Interviewer: The target is the ER-bound oxygenase mpaB/mpaB'/Rubber oxygenase catalytic domain-containing protein from Mycobacteriales.

Target sequence: MTVRAGSLLRRHLGDRRFLLTLPRAVGLQVLHPVIATALVEHAPYRLWLHKRRTVSQMIYLAHSGRTADSVIRFAHEHVKGVDDRGLRYHALHPEVFLFQHATYVETLMTAAEVYGPALTADDRELLYQQTCDWYRTYGVSDRDLPPTWSDFTDYFTEACATRLRRSPAADELRDQVLRPDEWIVRHLPDGAVRALQHPRAVELFDIPRRPADAATLRAVAATVRTGFALAPSRIRRVSQARLPQREISEGPPAPRADDPCPVR

Starting nanobody, numbered sequentially along the chain: QVQLQESGGGLVQPGGSLRLSCAASGSISSIDVMGWYRQAPGKQRELVAAITRRGRAAYADSVKGRFTISRDNAKNTVYLQMNSLKPEDTAVYYCTASPIYSPEAYWGQGTQVTVSS

In silico complex, binder last:
Amino acid sequence: MTVRAGSLLRRHLGDRRFLLTLPRAVGLQVLHPVIATALVEHAPYRLWLHKRRTVSQMIYLAHSGRTADSVIRFAHEHVKGVDDRGLRYHALHPEVFLFQHATYVETLMTAAEVYGPALTADDRELLYQQTCDWYRTYGVSDRDLPPTWSDFTDYFTEACATRLRRSPAADELRDQVLRPDEWIVRHLPDGAVRALQHPRAVELFDIPRRPADAATLRAVAATVRTGFALAPSRIRRVSQARLPQREISEGPPAPRADDPCPVR
Amino acid sequence: QVQLQESGGGLVQPGGSLRLSCAASGSISSIDVMGWYRQAPGKQRELVAAITRRGRAAYADSVKGRFTISRDNAKNTVYLQMNSLKPEDTAVYYCTASPIYSPEAYWGQGTQVTVSS
Repeated sequence: MTVRAGSLLRRHLGDRRFLLTLPRAVGLQVLHPVIATALVEHAPYRLWLHKRRTVSQMIYLAHSGRTADSVIRFAHEHVKGVDDRGLRYHALHPEVFLFQHATYVETLMTAAEVYGPALTADDRELLYQQTCDWYRTYGVSDRDLPPTWSDFTDYFTEACATRLRRSPAADELRDQVLRPDEWIVRHLPDGAVRALQHPRAVELFDIPRRPADAATLRAVAATVRTGFALAPSRIRRVSQARLPQREISEGPPAPRADDPCPVR
Repeated sequence: QVQLQESGGGLVQPGGSLRLSCAASGSISSIDVMGWYRQAPGKQRELVAAITRRGRAAYADSVKGRFTISRDNAKNTVYLQMNSLKPEDTAVYYCTASPIYSPEAYWGQGTQVTVSS
């Protein structure tokens, strides 16, 4: 099963507004003890360079019409170890892979809310169903995949409440989460990065809650909305194939045998 | 533009019970998740419980089995039934409400719960 051309998913996942919302997803991922431990022990790069490479590959694979299961399985079959509590982990464990996917699903929806255009309830359910089709292209078990947006809401609320903690690995990554140093996200003001964080990330990382941060995010959002409405950069990127195709074609090549896990 | 009003806090002996309420008003059409956080003196704010519009509840380990969260969507009110209270539960309890996919969450002013003899 592949992501369809012209779908809501392809439009939203390939949109730079999704990228500008990534600090939200990454904050939650780093608070998952397995994901955080795998990042610290297996990724050869600082967090945001690693995310630039892996998220670009994720977007490329979703747009290419290829199934990702063999690429993901090959890159991840050796990413295993023991976490800070002595528990064994594996990057392809369905619970771990589903949670990482879920953070991107929730971030897609947040990007529309923050930067527009807002999704209707029908479009939100359609986009959600397309993210389920996308998840199935990875070849990981879909037994626990929430079947509707409402079921996803229940799953994600419970997962964020019960599966996150501030592990030693998360502590190593905290400052990198809050101060991106690579990719388009490095241009976000620190206050906007803090304001994007999920409430559980705010709690677990002890992120200061400042009224100025919310105002900063609103100002960034207004700028982004104006820029997308006035400049046909989406048209220029498509007609020149440089901006959208640069993101796809400049993403990392398919993982090589010696590359560590391209965590989604 | 959402206002949250907590009530039901107070002083209770160890082993006792309290029920907190939090009513939401204002622009409430987009609220998906309501819940409770607490903050003890000198400690960071921590999640106690959360509940979705459909009634799916999640609890922090420290309160599981003792606290029950519930929600009345017609009244836009969330409740926290706290049983078998311990001195460690002493904190200011904050109501929260948010859409699941928005960075903007709303918070109440807090209500004090004190568990002591």

Designer: All structures and outcomes here are computed, with each substitution's effect inferred from a predicted complex rather than measured.

Interviewer: The first round is R54H/R56K, in the binder's CDR2. Arg54 forms salt bridges with the target's Asp151 and Asp154, and Arg56 forms one with its Glu158. What happens?

Designer: The pair is predicted to improve binding and becomes the template. His54 gives up both salt bridges and hydrogen-bonds to the target's Ser150, while Lys56 keeps the bridge to Glu158. Neither substitution can take the credit yet.

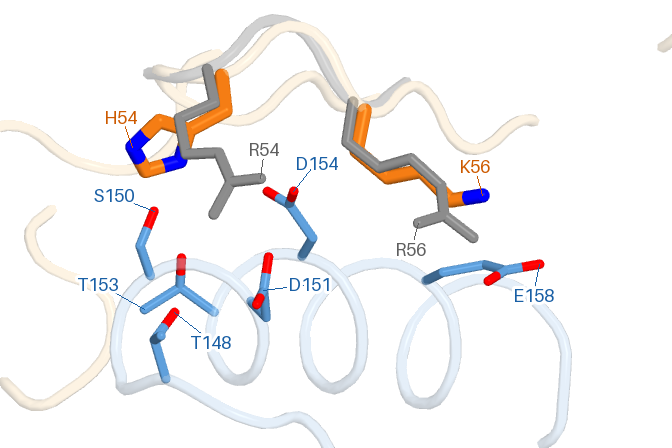
R54H/R56K near the target's Ser150, Asp151, Asp154 and Glu158, with old side chains gray, new ones orange and target residues blue. The close-ups each come from a single predicted structure, whose polar contacts are dashed; the text goes by what most predictions agree on, which may be fewer bonds.

Interviewer: What about T52S? The binder's Thr52 hydrogen-bonds to the target's Asp154 and rests against Thr157.

Designer: It is predicted to impair binding severely, and no reliable placement of the nanobody emerges. Serine keeps the hydroxyl, so threonine's methyl group probably matters, either filling space against the helix or orienting the hydrogen bond.

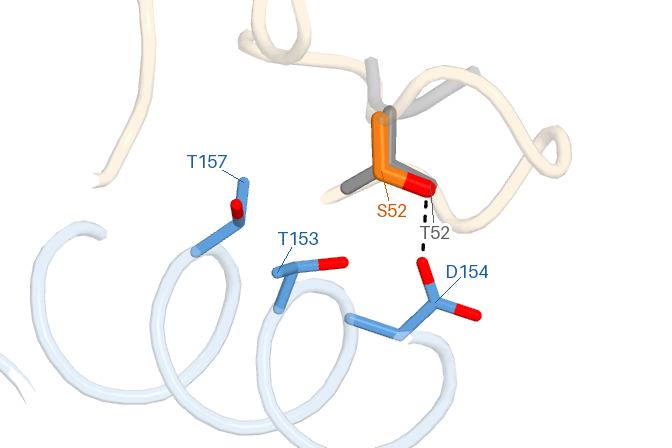
T52S beside the target's Thr153, Asp154 and Thr157.

Interviewer: And S102D, in CDR3? Ser102 only grazes the target's Arg24, Thr110 and Glu113.

Designer: Predicted binding falls sharply, and the docking becomes uncertain. Aspartate would bring a negative charge close to Glu113, and repulsion may outweigh any attraction to Arg24.

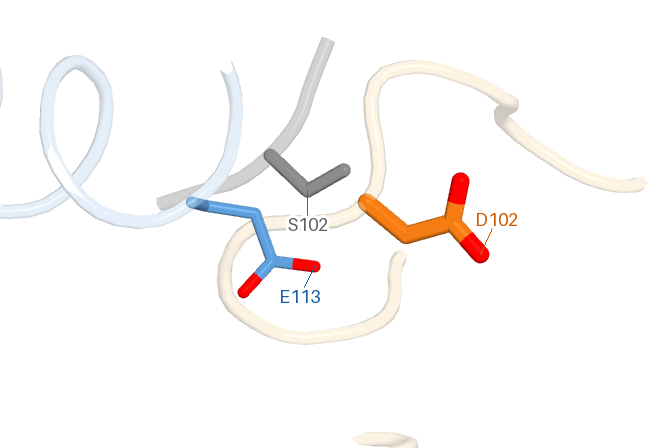
S102D overlaid on the template's pose, near the target's Glu113.

Interviewer: H54R puts the arginine back, replacing a histidine that hydrogen-bonds to the target's Ser150. How does it fare?

Designer: This is predicted to improve binding, and it becomes the template. Arg54 recovers its salt bridges to the target's Asp151 and Asp154; a long, positive side chain seems well suited to these neighboring acids. The template now differs from the start only by R56K, which points to the lysine as the source of the earlier gain.

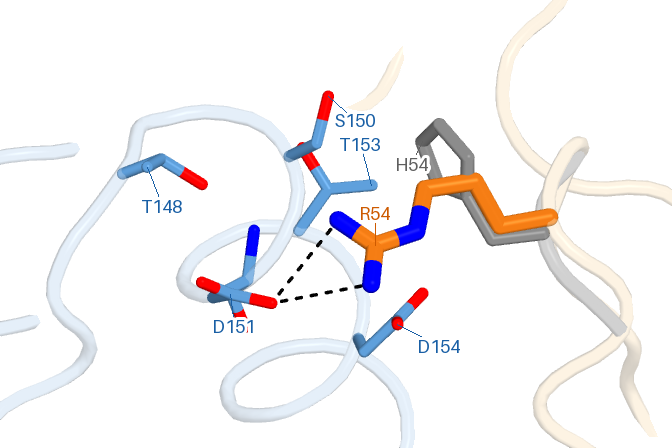
H54R with the target's Ser150, Asp151 and Asp154.

Interviewer: Take Y101F/P103F, in CDR3. Tyr101 lies against the target's Met109, Glu113 and Trp149, and hydrogen-bonds to Arg124 and, through its backbone, Thr110. Pro103 nestles against the target's Val114, Leu196 and Leu217.

Designer: Together they are predicted to impair binding greatly. Both phenylalanines touch much the same surfaces, but the hydrogen bonds at 101 vanish, and the binder's Ile100 loses the target's Trp149 and Phe156. A bulky ring at 103 may displace the loop, though the two effects cannot be separated.

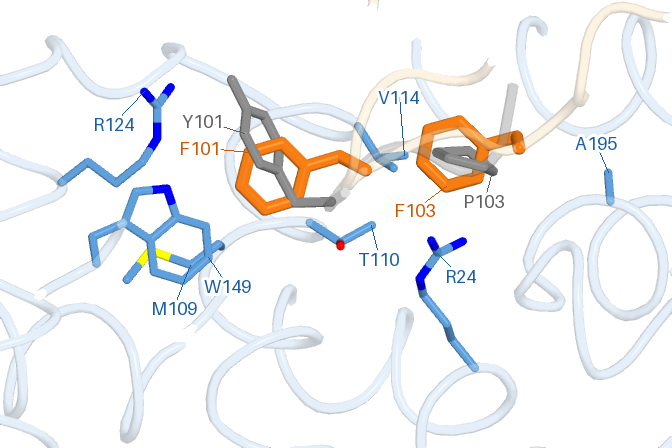
Y101F/P103F among the target's Met109, Thr110, Val114, Arg124 and Trp149.

Interviewer: What does T52S/P103A do? Thr52 hydrogen-bonds to the target's Asp154, and Pro103 covers the hydrophobic patch around Val114.

Designer: The prediction is for much weaker binding, without a trustworthy arrangement of the two proteins. T52S does that by itself, so we learn little about alanine at 103.

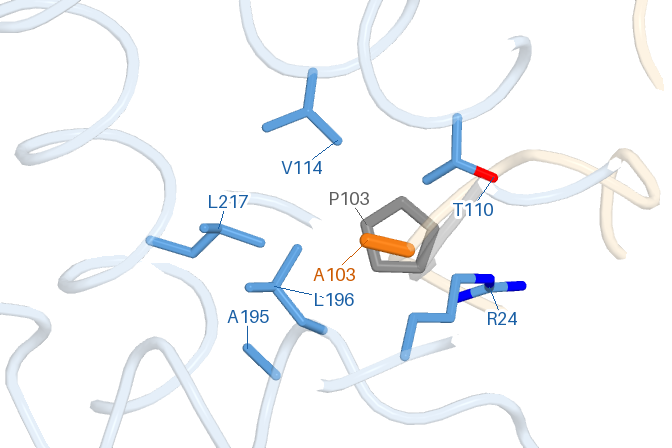
P103A near the target's Val114, Leu196 and Leu217.

Interviewer: In CDR1 there is D32T. Asp32 just brushes the target's Thr153.

Designer: That substitution is predicted to impair binding badly. Thr32 makes no consistent contact with the target, and the contacts don't explain so large a loss. The aspartate might help shape the binder's own loops.

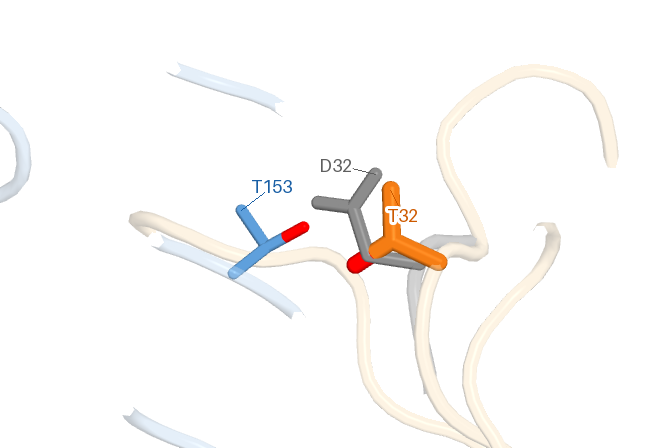
D32T near the target's Thr153.

Interviewer: How about P103N, where the proline touches the target's Val114, Leu196 and Leu217?

Designer: A large loss of binding is predicted. Asn103 leaves all three for the target's Ala195, and the binder shifts: its Ile100 loses Trp149 and Phe156, and its Leu47 loses a backbone hydrogen bond to Glu203. A polar amide is probably a poor match for that greasy patch.

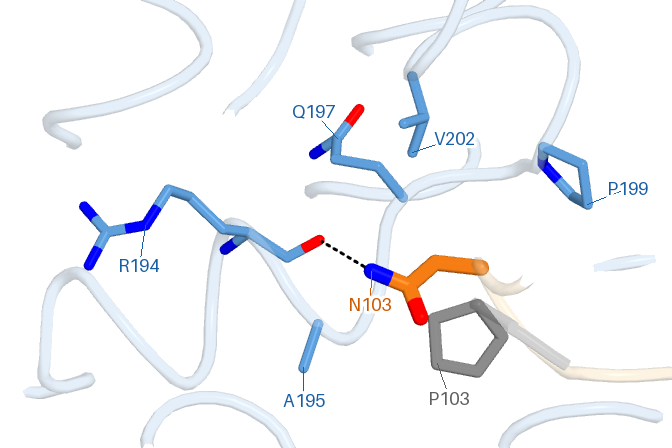
P103N near the target's Ala195 and Pro199, with the old binder overlaid on the new pose.

Interviewer: And P103L, facing those same hydrophobic residues?

Designer: Leucine is also predicted to impair binding heavily. It keeps all three contacts, yet the binder's Ile100 loses the target's Phe156. Hydrophobicity alone seems insufficient; the longer side chain may push the loop out of position.

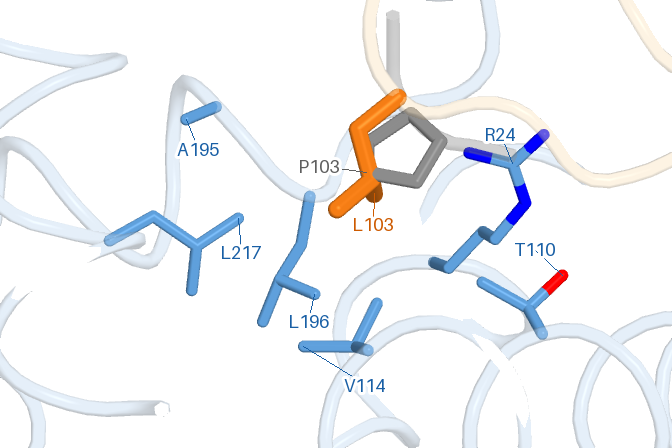
P103L with the target's Val114, Leu196 and Leu217.

Interviewer: Consider R54Y/I100L. Arg54 pairs with the target's Asp151 and Asp154, while Ile100 in CDR3 sits against its Trp149, Thr153 and Phe156.

Designer: Modelled binding is far poorer, and the nanobody finds no convincing position. Tyrosine cannot form the salt bridges, and leucine branches differently from isoleucine. Either could be responsible, although histidine at 54 does dock without those bridges.

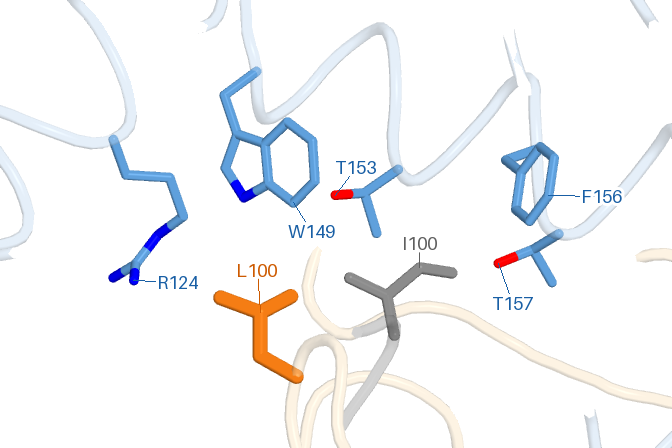
I100L overlaid on the template's pose, by the target's Trp149, Thr153 and Phe156.

Interviewer: Y101G removes the side chain that touches the target's Met109, Glu113 and Trp149 and hydrogen-bonds to Arg124. What follows?

Designer: Glycine is predicted to improve binding, so it joins the template. Its backbone hydrogen-bonds to the target's Glu106, and the backbone of the binder's Ser102 gains a bond to Thr110. That comes despite the binder's Pro103 losing Leu196 and its Glu104 losing a salt bridge to Arg218. Shedding the ring and gaining flexibility probably lets the main chain settle against the helix.

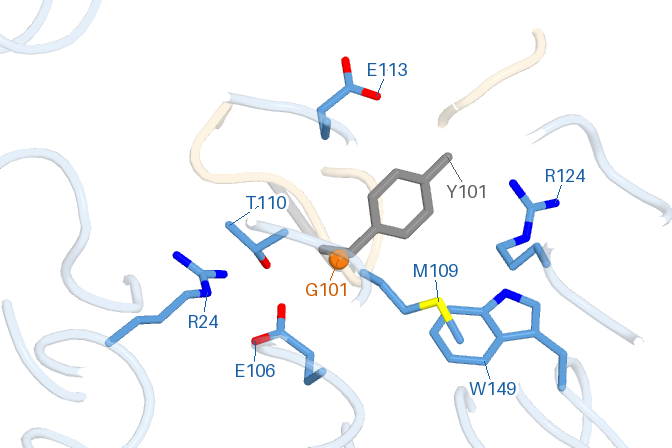
Y101G with the target's Glu106, Met109, Thr110, Glu113 and Arg124.

Interviewer: What comes of R54G/I100S? Arg54 still bridges the target's two aspartates, and Ile100 still meets its Trp149, Thr153 and Phe156.

Designer: The combination is predicted to impair binding drastically, leaving the complex poorly defined. It removes a charged contact and a hydrophobic one at once, so the blame cannot be assigned to either.

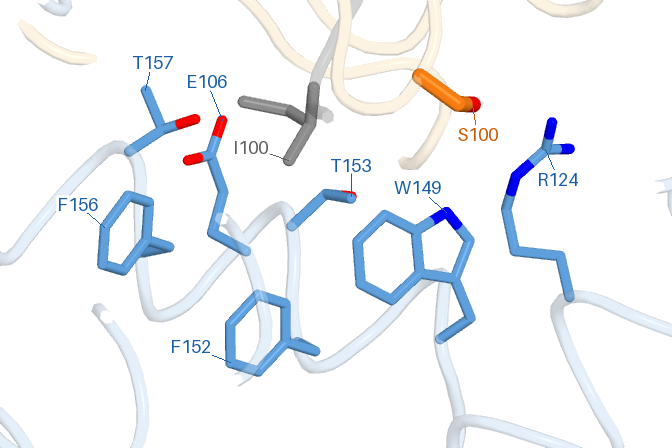
I100S near the target's Trp149, Thr153 and Phe156.

Interviewer: How does P103V fare? In this template, Pro103 touches the target's Val114 and Leu217.

Designer: Predicted binding is essentially unchanged, and the template stays. Val103 keeps both contacts, reaches the target's Leu196 and makes a backbone hydrogen bond to Glu113. However, the binder's Glu104 now lies near Glu113, and repulsion may cancel the gains. Valine's compactness may explain why it is tolerated, but unlike the earlier replacements it sits in a loop containing Gly101.

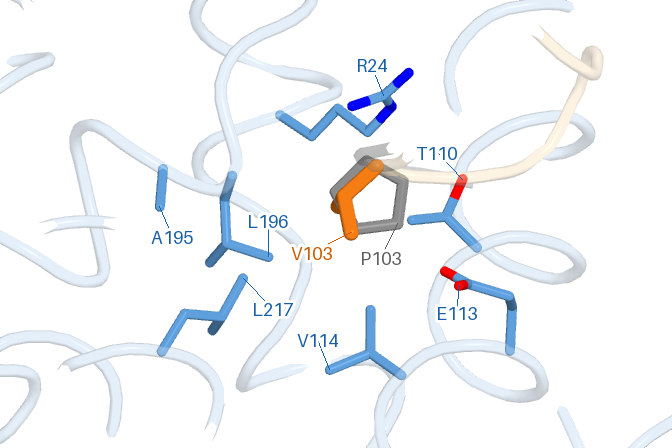
P103V with the target's Glu113, Val114, Leu196 and Leu217.

Interviewer: And K56R/P103V? Lys56 lies along the target's Asp154 and Glu158, with Pro103 against its Val114 and Leu217.

Designer: Binding is predicted to stay about level, so neither is carried forward. Arg56 forms a salt bridge with the target's Glu158, and Val103 behaves as before. Since valine alone is neutral, arginine and lysine look interchangeable here, and lysine's earlier advantage may depend on context.

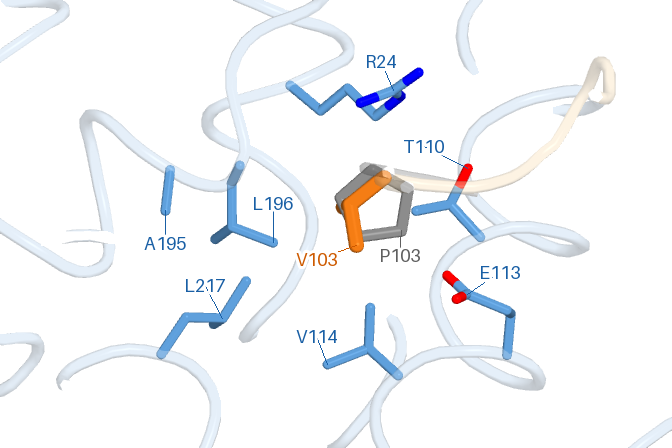
P103V in the K56R/P103V variant, near the target's Glu113, Val114 and Leu217.

Interviewer: Which design comes out best overall?

Designer: The one carrying R56K/Y101G, which is predicted to improve binding greatly over the start and has a confidently modelled interface.

Its sequence: QVQLQESGGGLVQPGGSLRLSCAASGSISSIDVMGWYRQAPGKQRELVAAITRRGKAAYADSVKGRFTISRDNAKNTVYLQMNSLKPEDTAVYYCTASPIGSPEAYWGQGTQVTVSS

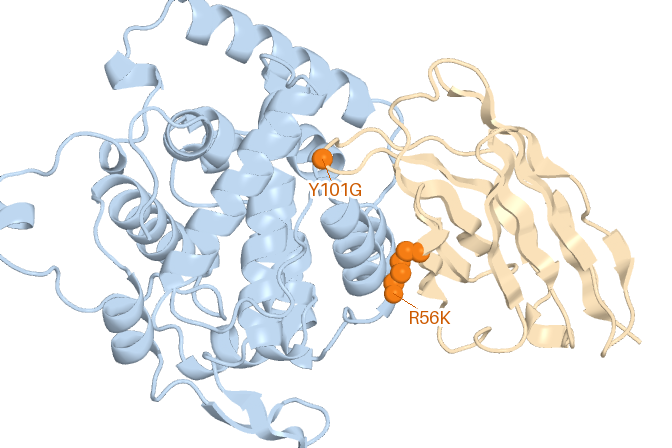
The whole final complex, with the target pale blue, the binder pale orange and the changed side chains as orange spheres.

Interviewer: So what does this target want from a binder?

Designer: Against the target's acidic helix, the predictions favor positive charge from CDR2: Arg54 for Asp151 and Asp154, and lysine, or in some contexts arginine, at 56 beside Glu158. They also favor Thr52, whose hydroxyl bonds to Asp154.

In CDR3 they favor glycine at 101 and serine at 102, with backbone hydrogen bonds to the target's Glu106, Thr110 and Arg24. Position 103 suits a compact nonpolar residue, proline or valine, against the target's Val114 and Leu217. Ile100 covers the target's Trp149 and Phe156 and looks worth keeping, although it is never changed alone. The framework contributes too, with the binder's Tyr37 and Leu47 meeting the target's Glu203, though neither is varied.

The predictions argue against serine at 52, aspartate at 102, a polar or longer side chain at 103, and threonine in place of Asp32, even though that residue hardly meets the target.